# Side-chain swaps in a minibinder against a PepSY-like protein

The surface covered by this binder was a patch of β-strands and adjoining loops, where tyrosine, methionine, leucine and valine lay among lysines and aspartates. It belonged to a putative beta-lactamase-inhibitor-like PepSY-like domain-containing protein from Bacteroidales.

Target sequence: MKKLLFLIFALIAFIPMARADKYTLDRDNLPVKAQEMITTYFPKAKISMIKVDKHLLKKTDYDVKLVNGTKIEFNNAGEWTSVDCKKKSVPTELVPKHIRRKVASSYPDATITRITKKSGGHIVGLSDGTELKFNLLGQLKKSSDSLDE

Starting minibinder, 94 residues: SRAEIEAAKRELAKTINAASDSEDPLVRRAAEAAGEAFQSGPPEPPEEMEEEEREELERRQLEELRTLHADFRALLRQGVTEESLEAFIARLAQ

Here is the predicted structure of the unmutated complex.
Amino acid sequence: MKKLLFLIFALIAFIPMARADKYTLDRDNLPVKAQEMITTYFPKAKISMIKVDKHLLKKTDYDVKLVNGTKIEFNNAGEWTSVDCKKKSVPTELVPKHIRRKVASSYPDATITRITKKSGGHIVGLSDGTELKFNLLGQLKKSSDSLDE
Amino acid sequence: SRAEIEAAKRELAKTINAASDSEDPLVRRAAEAAGEAFQSGPPEPPEEMEEEEREELERRQLEELRTLHADFRALLRQGVTEESLEAFIARLAQ
């Protein structure tokens, strides 16, 4: 009884130490779907670094930095969840048509530089610092400058 | 050169990954801080950039990688405490 209880405490004490992020330059550490996304939409860019983001309570995800400074986040399945092209435009094929149309009509002098998928829709960042939030139905719920926050 | 930058990245990654497996939680926190600094590195110079300007930017990138790695190795050698970790993180913010 006491030896079993000690073993349980020892296991609990080691839980935080079992989960560590890893860094690699080797693309084979990414799910195939993530590798294909990068090749398709960023064919000129090479991978600068991959962070394999390990968690205790959820599946592994991936933070990829391309040599041009673009950052892409992928879930465990290799589906992209965030694309941040910094000062460059996000490839148009990655942005839903209704978002592209709304930005083109309401912000004609701006480009989309980042997009994040959320459970409730999308968050989109523009080159002028504006942040737009779209729901799952594609309706613009809120706009603000990224500097507000 | 580009090859030197890649080699420096691989060596820094090895040091960070090893520290991430440490049984000491302060060492793991130091590795996390070093990893975040490593992930935040500058973009590659664009193709249109003049050769001389590109070489200068690559030299700076290599120096930044080597400085980060040297600072991290020094922290690991002296022992990670709350104080030395805070000082290391403060240097990264500069």
């Amino acid at each position: 009884m006491k030896k079993l209880l000690f073993l349980i405490f020892a296991l609990i004490a080691f839980i935080p130490m079992a989960r560590a992020d890893k860094y690699t330059l080797d693309r084979d550490n990414l799910p195939v779907k993530a590798q294909e996304m990068i090749t398709t939409y960023f064919p000129k860019a090479k991978i600068s670094m991959i962070k394999v983001d390990k968690h205790l309570l959820k599946k592994t995800d991936y933070d990829v930095k391309l040599v041009n400074g673009t950052k892409i986040e992928f879930n465990n399945a290799g589906e992209w969840t965030s694309v941040d092209c910094k000062k460059k435009s996000v490839p148009t094929e990655l942005v839903p048509k209704h978002i592209r149309r709304k930005v083109a009509s309401s912000y004609p002098d701006a480009t989309i530089t980042r997009i994040t998928k959320k459970s409730g829709g999308h968050i989109v960042g523009l080159s002028d610092g504006t942040e737009l939030k779209f729901n799952l139905l594609g309706q613009l719920k809120k706009s603000s400058d990224s500097l507000d926050e | 050169s580009r090859a030197e930058i890649e080699a420096a990245k691989r060596e820094l990654a090895k040091t960070i990954n090893a520290a991430s497996d440490s049984e000491d939680p302060l060492v793991r926190r130091a590795a996390e801080a070093a990893g975040e600094a490593f992930q935040s590195g500058p973009p590659e110079p664009p193709e249109e950039m003049e050769e001389e300007e590109r070489e200068e930017l690559e030299r700076r990138q290599l120096e930044e990688l080597r400085t980060l790695h040297a600072d991290f190795r020094a922290l690991l050698r002296q022992g990670v405490t709350e104080e030395s970790l805070e000082a290391f993180i403060a240097r990264l913010a500069q």

All structures were computed, and each verdict on binding was a prediction drawn from a modelled interface, with nothing measured.

In the starting model, the binder's first helix ran past target K22, Y23 and L25, its second helix met target Y23 and M49, and the following loop reached target K65, V67 and N68. Each design was made from, and compared with, the parent sequence, meaning the best one up to that point.

Design 1. The swap E44N, in the binder's loop, left predicted binding unchanged. Glutamate had rested against target V67 and shared a backbone-to-backbone hydrogen bond with it, and asparagine did both. A bond between backbones needs no particular side chain, which may explain the tolerance. A hydrogen bond from the backbone of binder G35 to target Y23 disappeared at no evident cost. The parent sequence was retained.

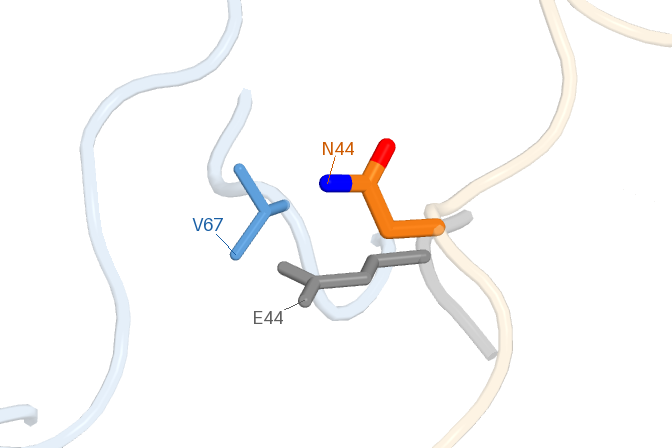
E44N beside target V67, with the old side chain in gray, the new one in orange and the target residue in blue. The close-ups each come from a single predicted structure, whose polar contacts are dashed; the text counts only contacts that most of the models share.

Design 2. Together, N17Q and S20Q in the first helix were predicted to be strongly deleterious. Binder N17 had lain against target K22 and hydrogen-bonded to the backbone of target Y23, while binder S20 only grazed target A20 and D21. The variant could not be placed reliably, so its contacts were unknown. Glutamine's extra carbon may have overshot the backbone partner, but neither swap was tested alone. Both were dropped.

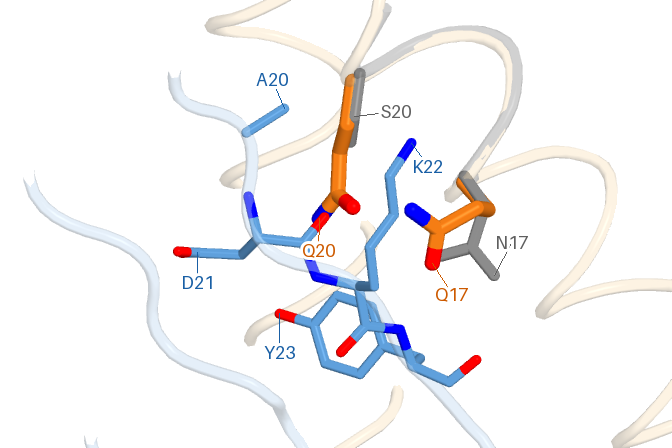
N17Q and S20Q laid onto the parent's pose, near target A20, D21, K22 and Y23.

Design 3. With N17D in the first helix and G35K in the second, predicted binding was greatly reduced. Both original residues had hydrogen-bonded to target Y23, and no dependable model of the new complex emerged. Aspartate lacks asparagine's side-chain hydrogen-bond donor, and lysine adds bulk and charge where glycine allowed a close approach. Either could have been responsible, and neither was kept.

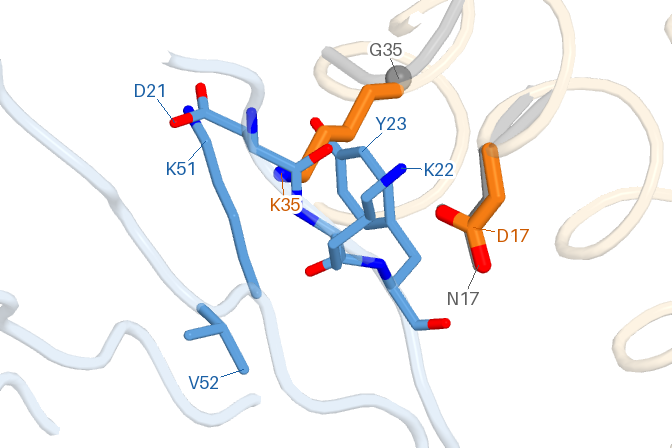
N17D and G35K laid onto the parent's pose, with target D21, K22, Y23, K51 and V52.

Design 4. R2Y, at the beginning of the first helix, improved the modelled interface. Arginine had brushed target V67, and tyrosine made light contact with both V67 and K46 of the target, while binder E44 stopped packing against that valine. Such faint contacts explained little, though removing a positive charge near a lysine and offering a ring to a valine could both have helped. This design became the parent sequence.

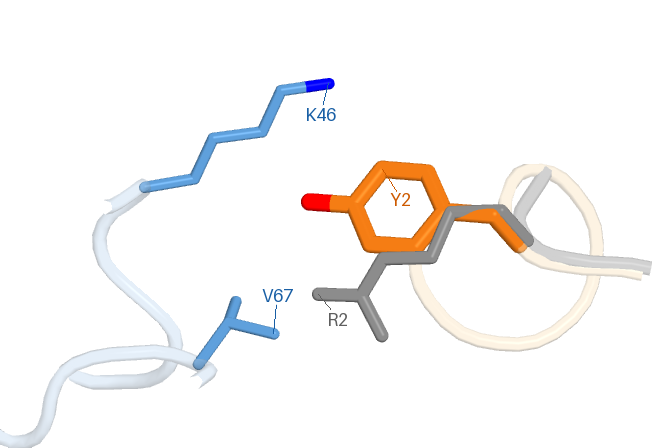
R2Y with target K46 and V67.

Design 5. Predicted binding was reduced by F38N in the second helix. Phenylalanine had pressed against target Y23 and M49, whereas asparagine scarcely reached the methionine. The losses spread: binder K9 no longer packed against target L25, nor binder Q39 against target K51, and binder G35 lost its bond to target Y23. A small polar amide was probably a poor partner for this nonpolar patch, and the swap was discarded.

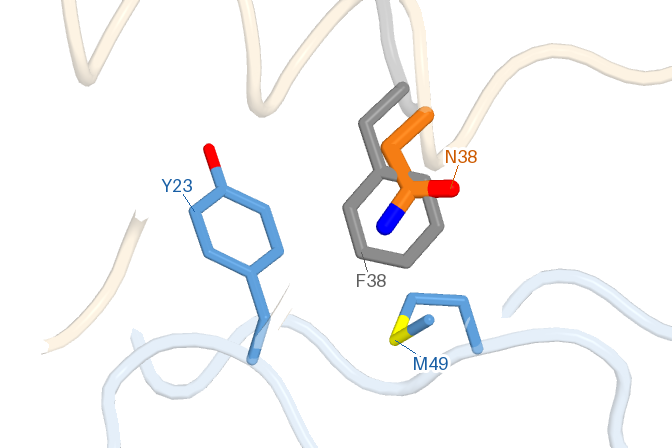
F38N with target Y23 and M49.

Design 6. The first-helix swap I16A was predicted to be severely damaging. Alanine still touched target Y23, as isoleucine had, but two hydrogen bonds vanished, from binder K9 to the backbone of target S48 and from binder G35 to target Y23. The contact at position 16 did not itself explain so large an effect. Isoleucine's bulk may have braced the helices against the target. The parent sequence stood.

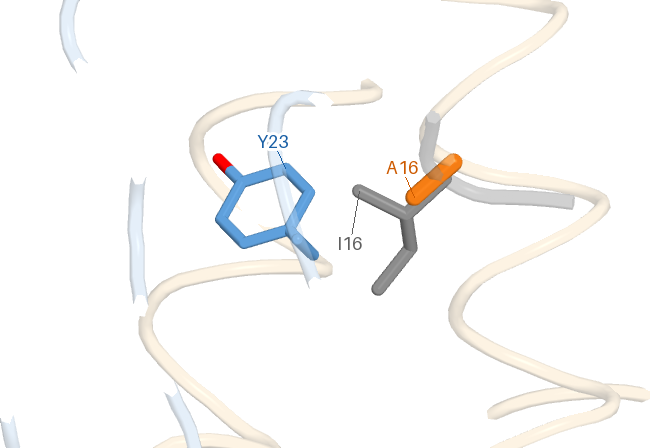
I16A beside target Y23, with the old binder laid onto the new pose.

Design 7. When N17R was made alone, predicted binding was sharply reduced. The variant had no trustworthy placement on the target. Arginine was probably too long to reproduce asparagine's fit against target K22 and its hydrogen bond to the backbone of target Y23. This swap isolated position 17 as sensitive, consistent with designs 2 and 3, and asparagine stayed.

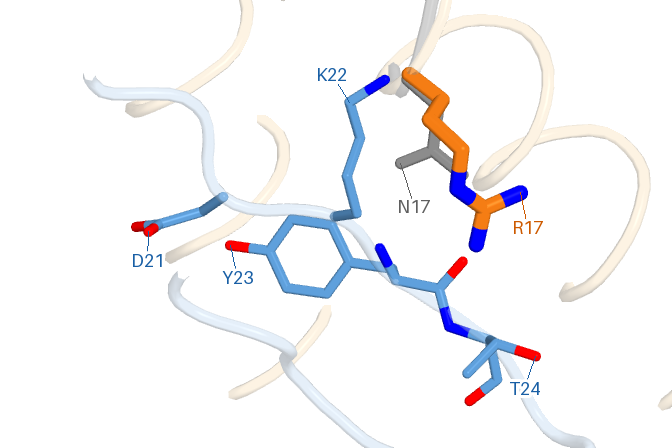
N17R laid onto the parent's pose, near target D21, K22, Y23 and T24.

Design 8. E6F, in the first helix, was predicted to be neutral. Glutamate had only skimmed target L25, and phenylalanine settled against it, while the bond from binder G35 to target Y23 was lost. A ring suits a leucine chemically, but an added contact need not bring a net gain. The swap was not carried forward.

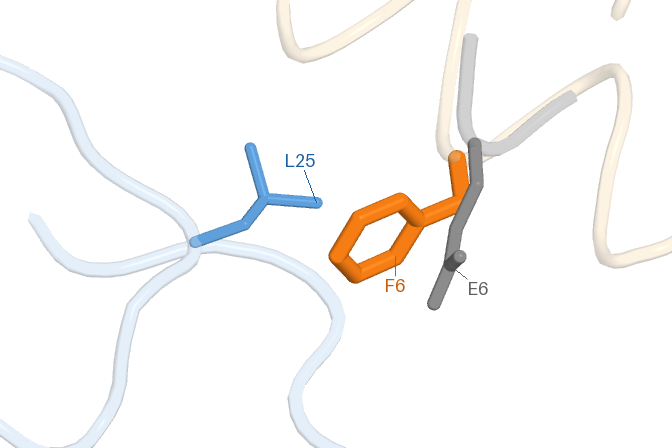
E6F with target L25.

Design 9. Q39F, in the second helix, was predicted to be beneficial. In the parent's model, glutamine had leaned on target K51 and hydrogen-bonded to target D63. Phenylalanine gave up that bond but lay among target Y23, M49, K51, D63 and K65, and its backbone hydrogen-bonded to that last lysine. Binder K9 also gained contact with target M49. Lysines have long hydrocarbon stems, so this charged patch probably offered a ring considerable nonpolar surface. The swap joined R2Y in the parent sequence.

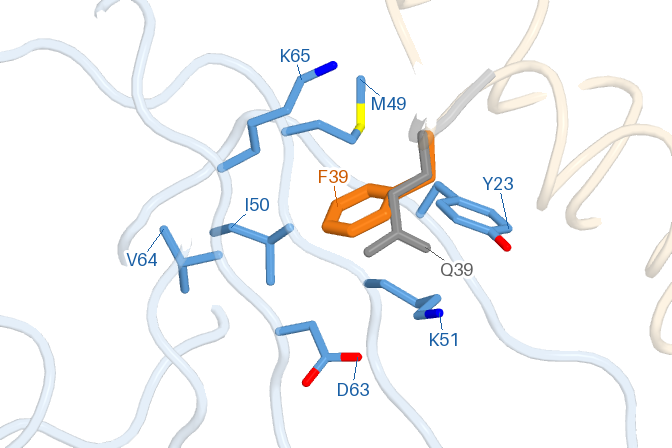
Q39F with target Y23, M49, I50, K51, D63, V64 and K65.

Design 10. Predicted binding was unchanged after E32D in the second helix. Glutamate had hardly reached target A20, whereas aspartate sat against it and hydrogen-bonded to the backbone of target D21. This also brought its negative charge close to that of target D21, which may have cancelled the benefit. The parent sequence kept its glutamate.

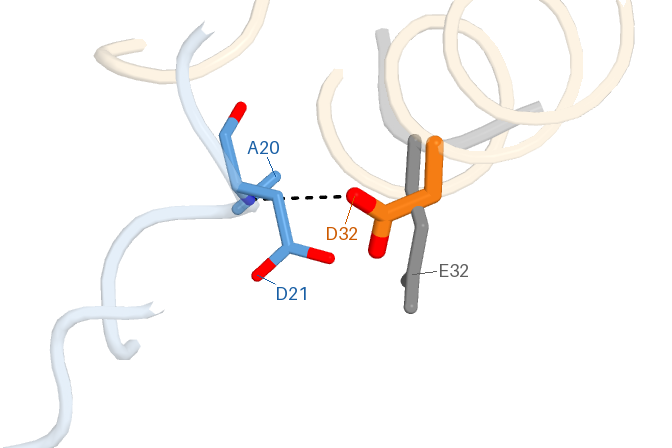
E32D with target A20 and D21.

Design 11. The modelled interface improved with E32Q and F38L, both in the second helix. Position 32 traded a glancing contact with target A20 for one with target Y23. Leucine at 38 held on to target M49 but let go of target Y23. Elsewhere, binder Y2 closed onto target V67 and binder S20 onto target K22, while binder G35 lost its hydrogen bond. Removing a charge near target D21 may have helped, and leucine, unlike the earlier asparagine, kept position 38 nonpolar. The credit could not be divided, and both swaps entered the parent sequence.

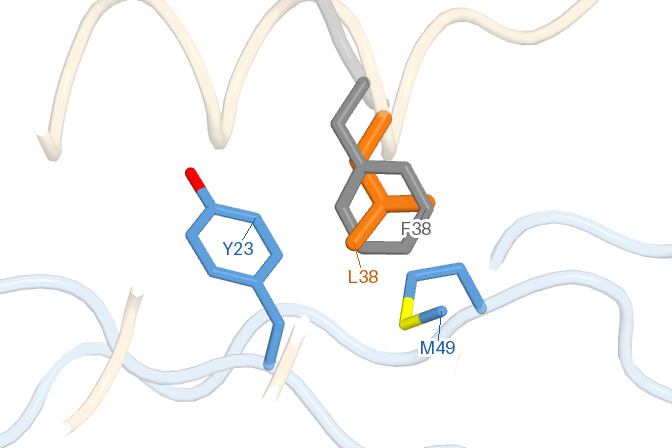
F38L with target Y23 and M49.

Design 12. Pairing E6V in the first helix with E44S in the loop was predicted to be tolerated, without gain. Valine, like glutamate, made only marginal contact with target L25. Binder E44, which by now formed a salt bridge with target K88, gave way to a serine that touched target N68 and hydrogen-bonded to the backbones of target N68 and G69. Binder Y2 lost its packing against target V67. Gains and losses may have balanced, and neither swap was adopted.

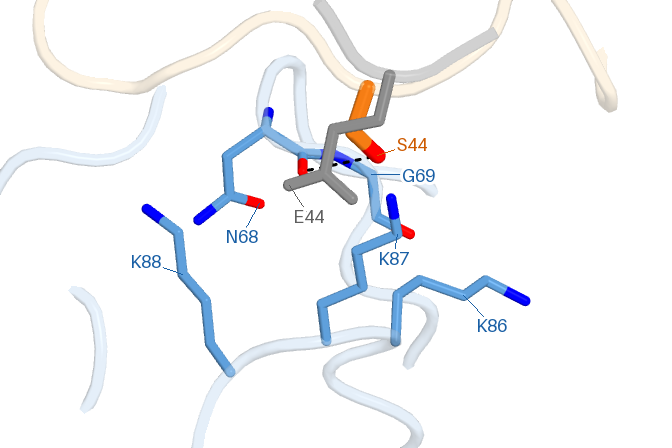
E44S with target N68, G69, K86, K87 and K88.

Design 13. D21P, in the binder's first helix, made no appreciable difference to predicted binding. Aspartate had formed a salt bridge with target K22, and proline found no lasting partner. Binder S20 also drew away from that lysine, while binder F39 picked up target I50. Salt bridges open to water often contribute little, which may have been the case here. The parent sequence was left as it was.

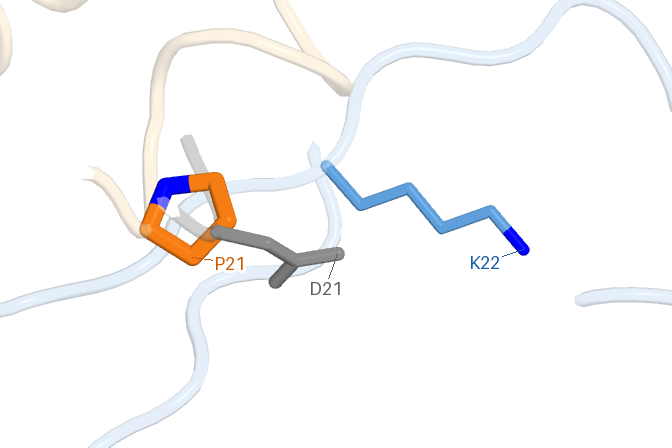
Binder swap D21P beside target K22.

Design 14. The loop swaps E44Q and E47D were predicted to be neutral. Glutamine at 44 gave up the salt bridge to target K88 and merely brushed target V67, and position 47 had no persistent target contact with either acid. This salt bridge, too, appeared dispensable. Both swaps were set aside.

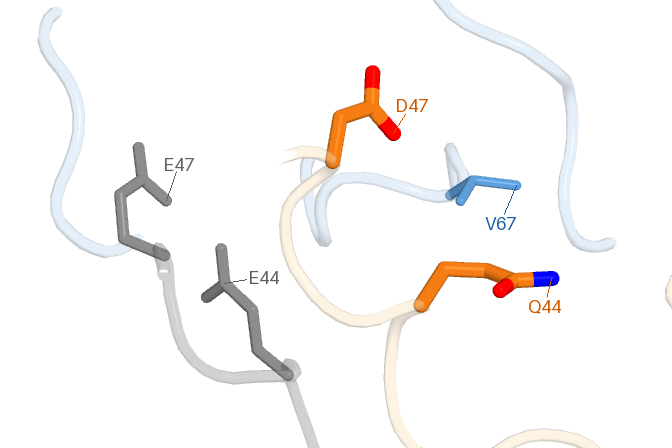
E44Q and E47D with target V67, the old binder laid onto the new pose.

Design 15. With E47F in the loop, the modelled interface neither improved nor deteriorated. Phenylalanine engaged the target no more steadily than glutamate had, so the ring presumably had nothing to bury itself against. The parent sequence carried on without it.

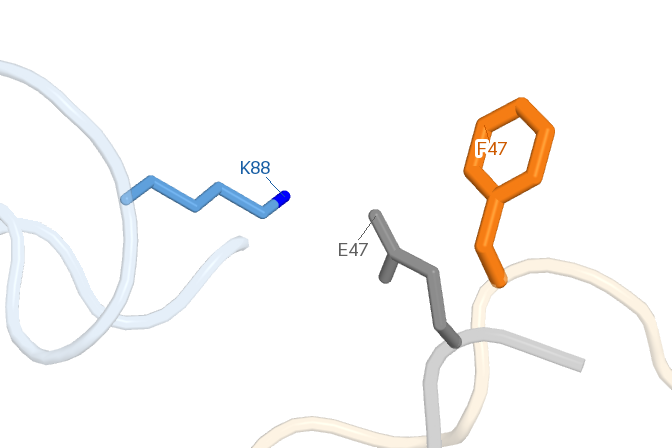
E47F with target K88.

Design 16. I16V, in the first helix, left predicted binding unchanged. Valine rested on target Y23 just as isoleucine did. Set beside the alanine of design 6, this suggested that the position could spare one carbon provided a branched, nonpolar side chain remained. Isoleucine was retained.

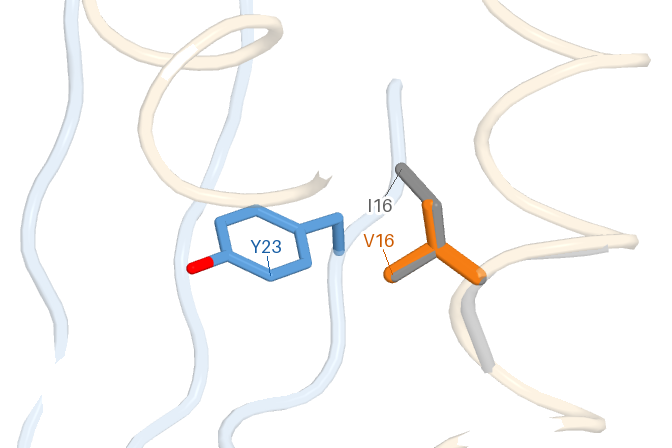
I16V with target Y23.

The best sequence overall was design 11, carrying R2Y, E32Q, F38L and Q39F. Its predicted binding was greatly improved over the start, and its interface was modelled with confidence.

Final sequence: SYAEIEAAKRELAKTINAASDSEDPLVRRAAQAAGEALFSGPPEPPEEMEEEEREELERRQLEELRTLHADFRALLRQGVTEESLEAFIARLAQ

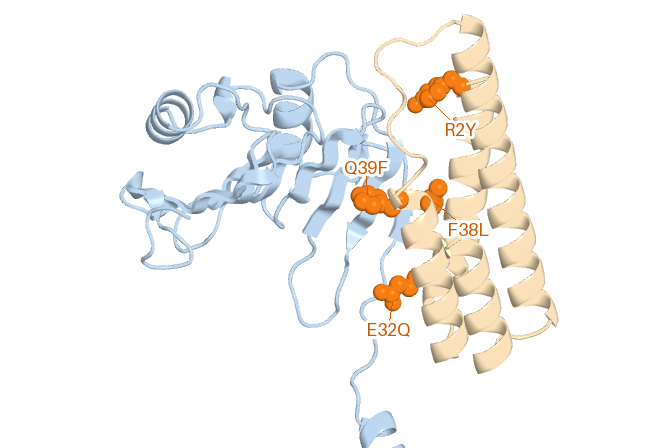
The whole final complex, with the target in pale blue, the binder in pale orange and the side chains that differ from the start as orange spheres.

The predictions favored a binder built around target Y23 and M49. On the first helix, they called for asparagine at binder position 17, hydrogen-bonded to the target's backbone, and a branched nonpolar residue, isoleucine or valine, at 16. On the second helix, they favored a nonpolar residue such as leucine at 38, against target M49, and phenylalanine at 39, spread across the target's tyrosine, methionine and neighbouring lysines. Tyrosine was preferred to arginine at binder position 2, beside target K46 and V67, while glutamine at 32 was supported only in company with leucine at 38.

Binder positions 6, 21, 44 and 47 accepted the swaps tried without predicted gain, even when salt bridges broke or new contacts formed. The changes to avoid, according to the models, were replacing binder N17, shrinking position 16 to alanine, and putting a small polar side chain at 38. S20Q and G35K remained uncertain, since each appeared only alongside a swap at 17.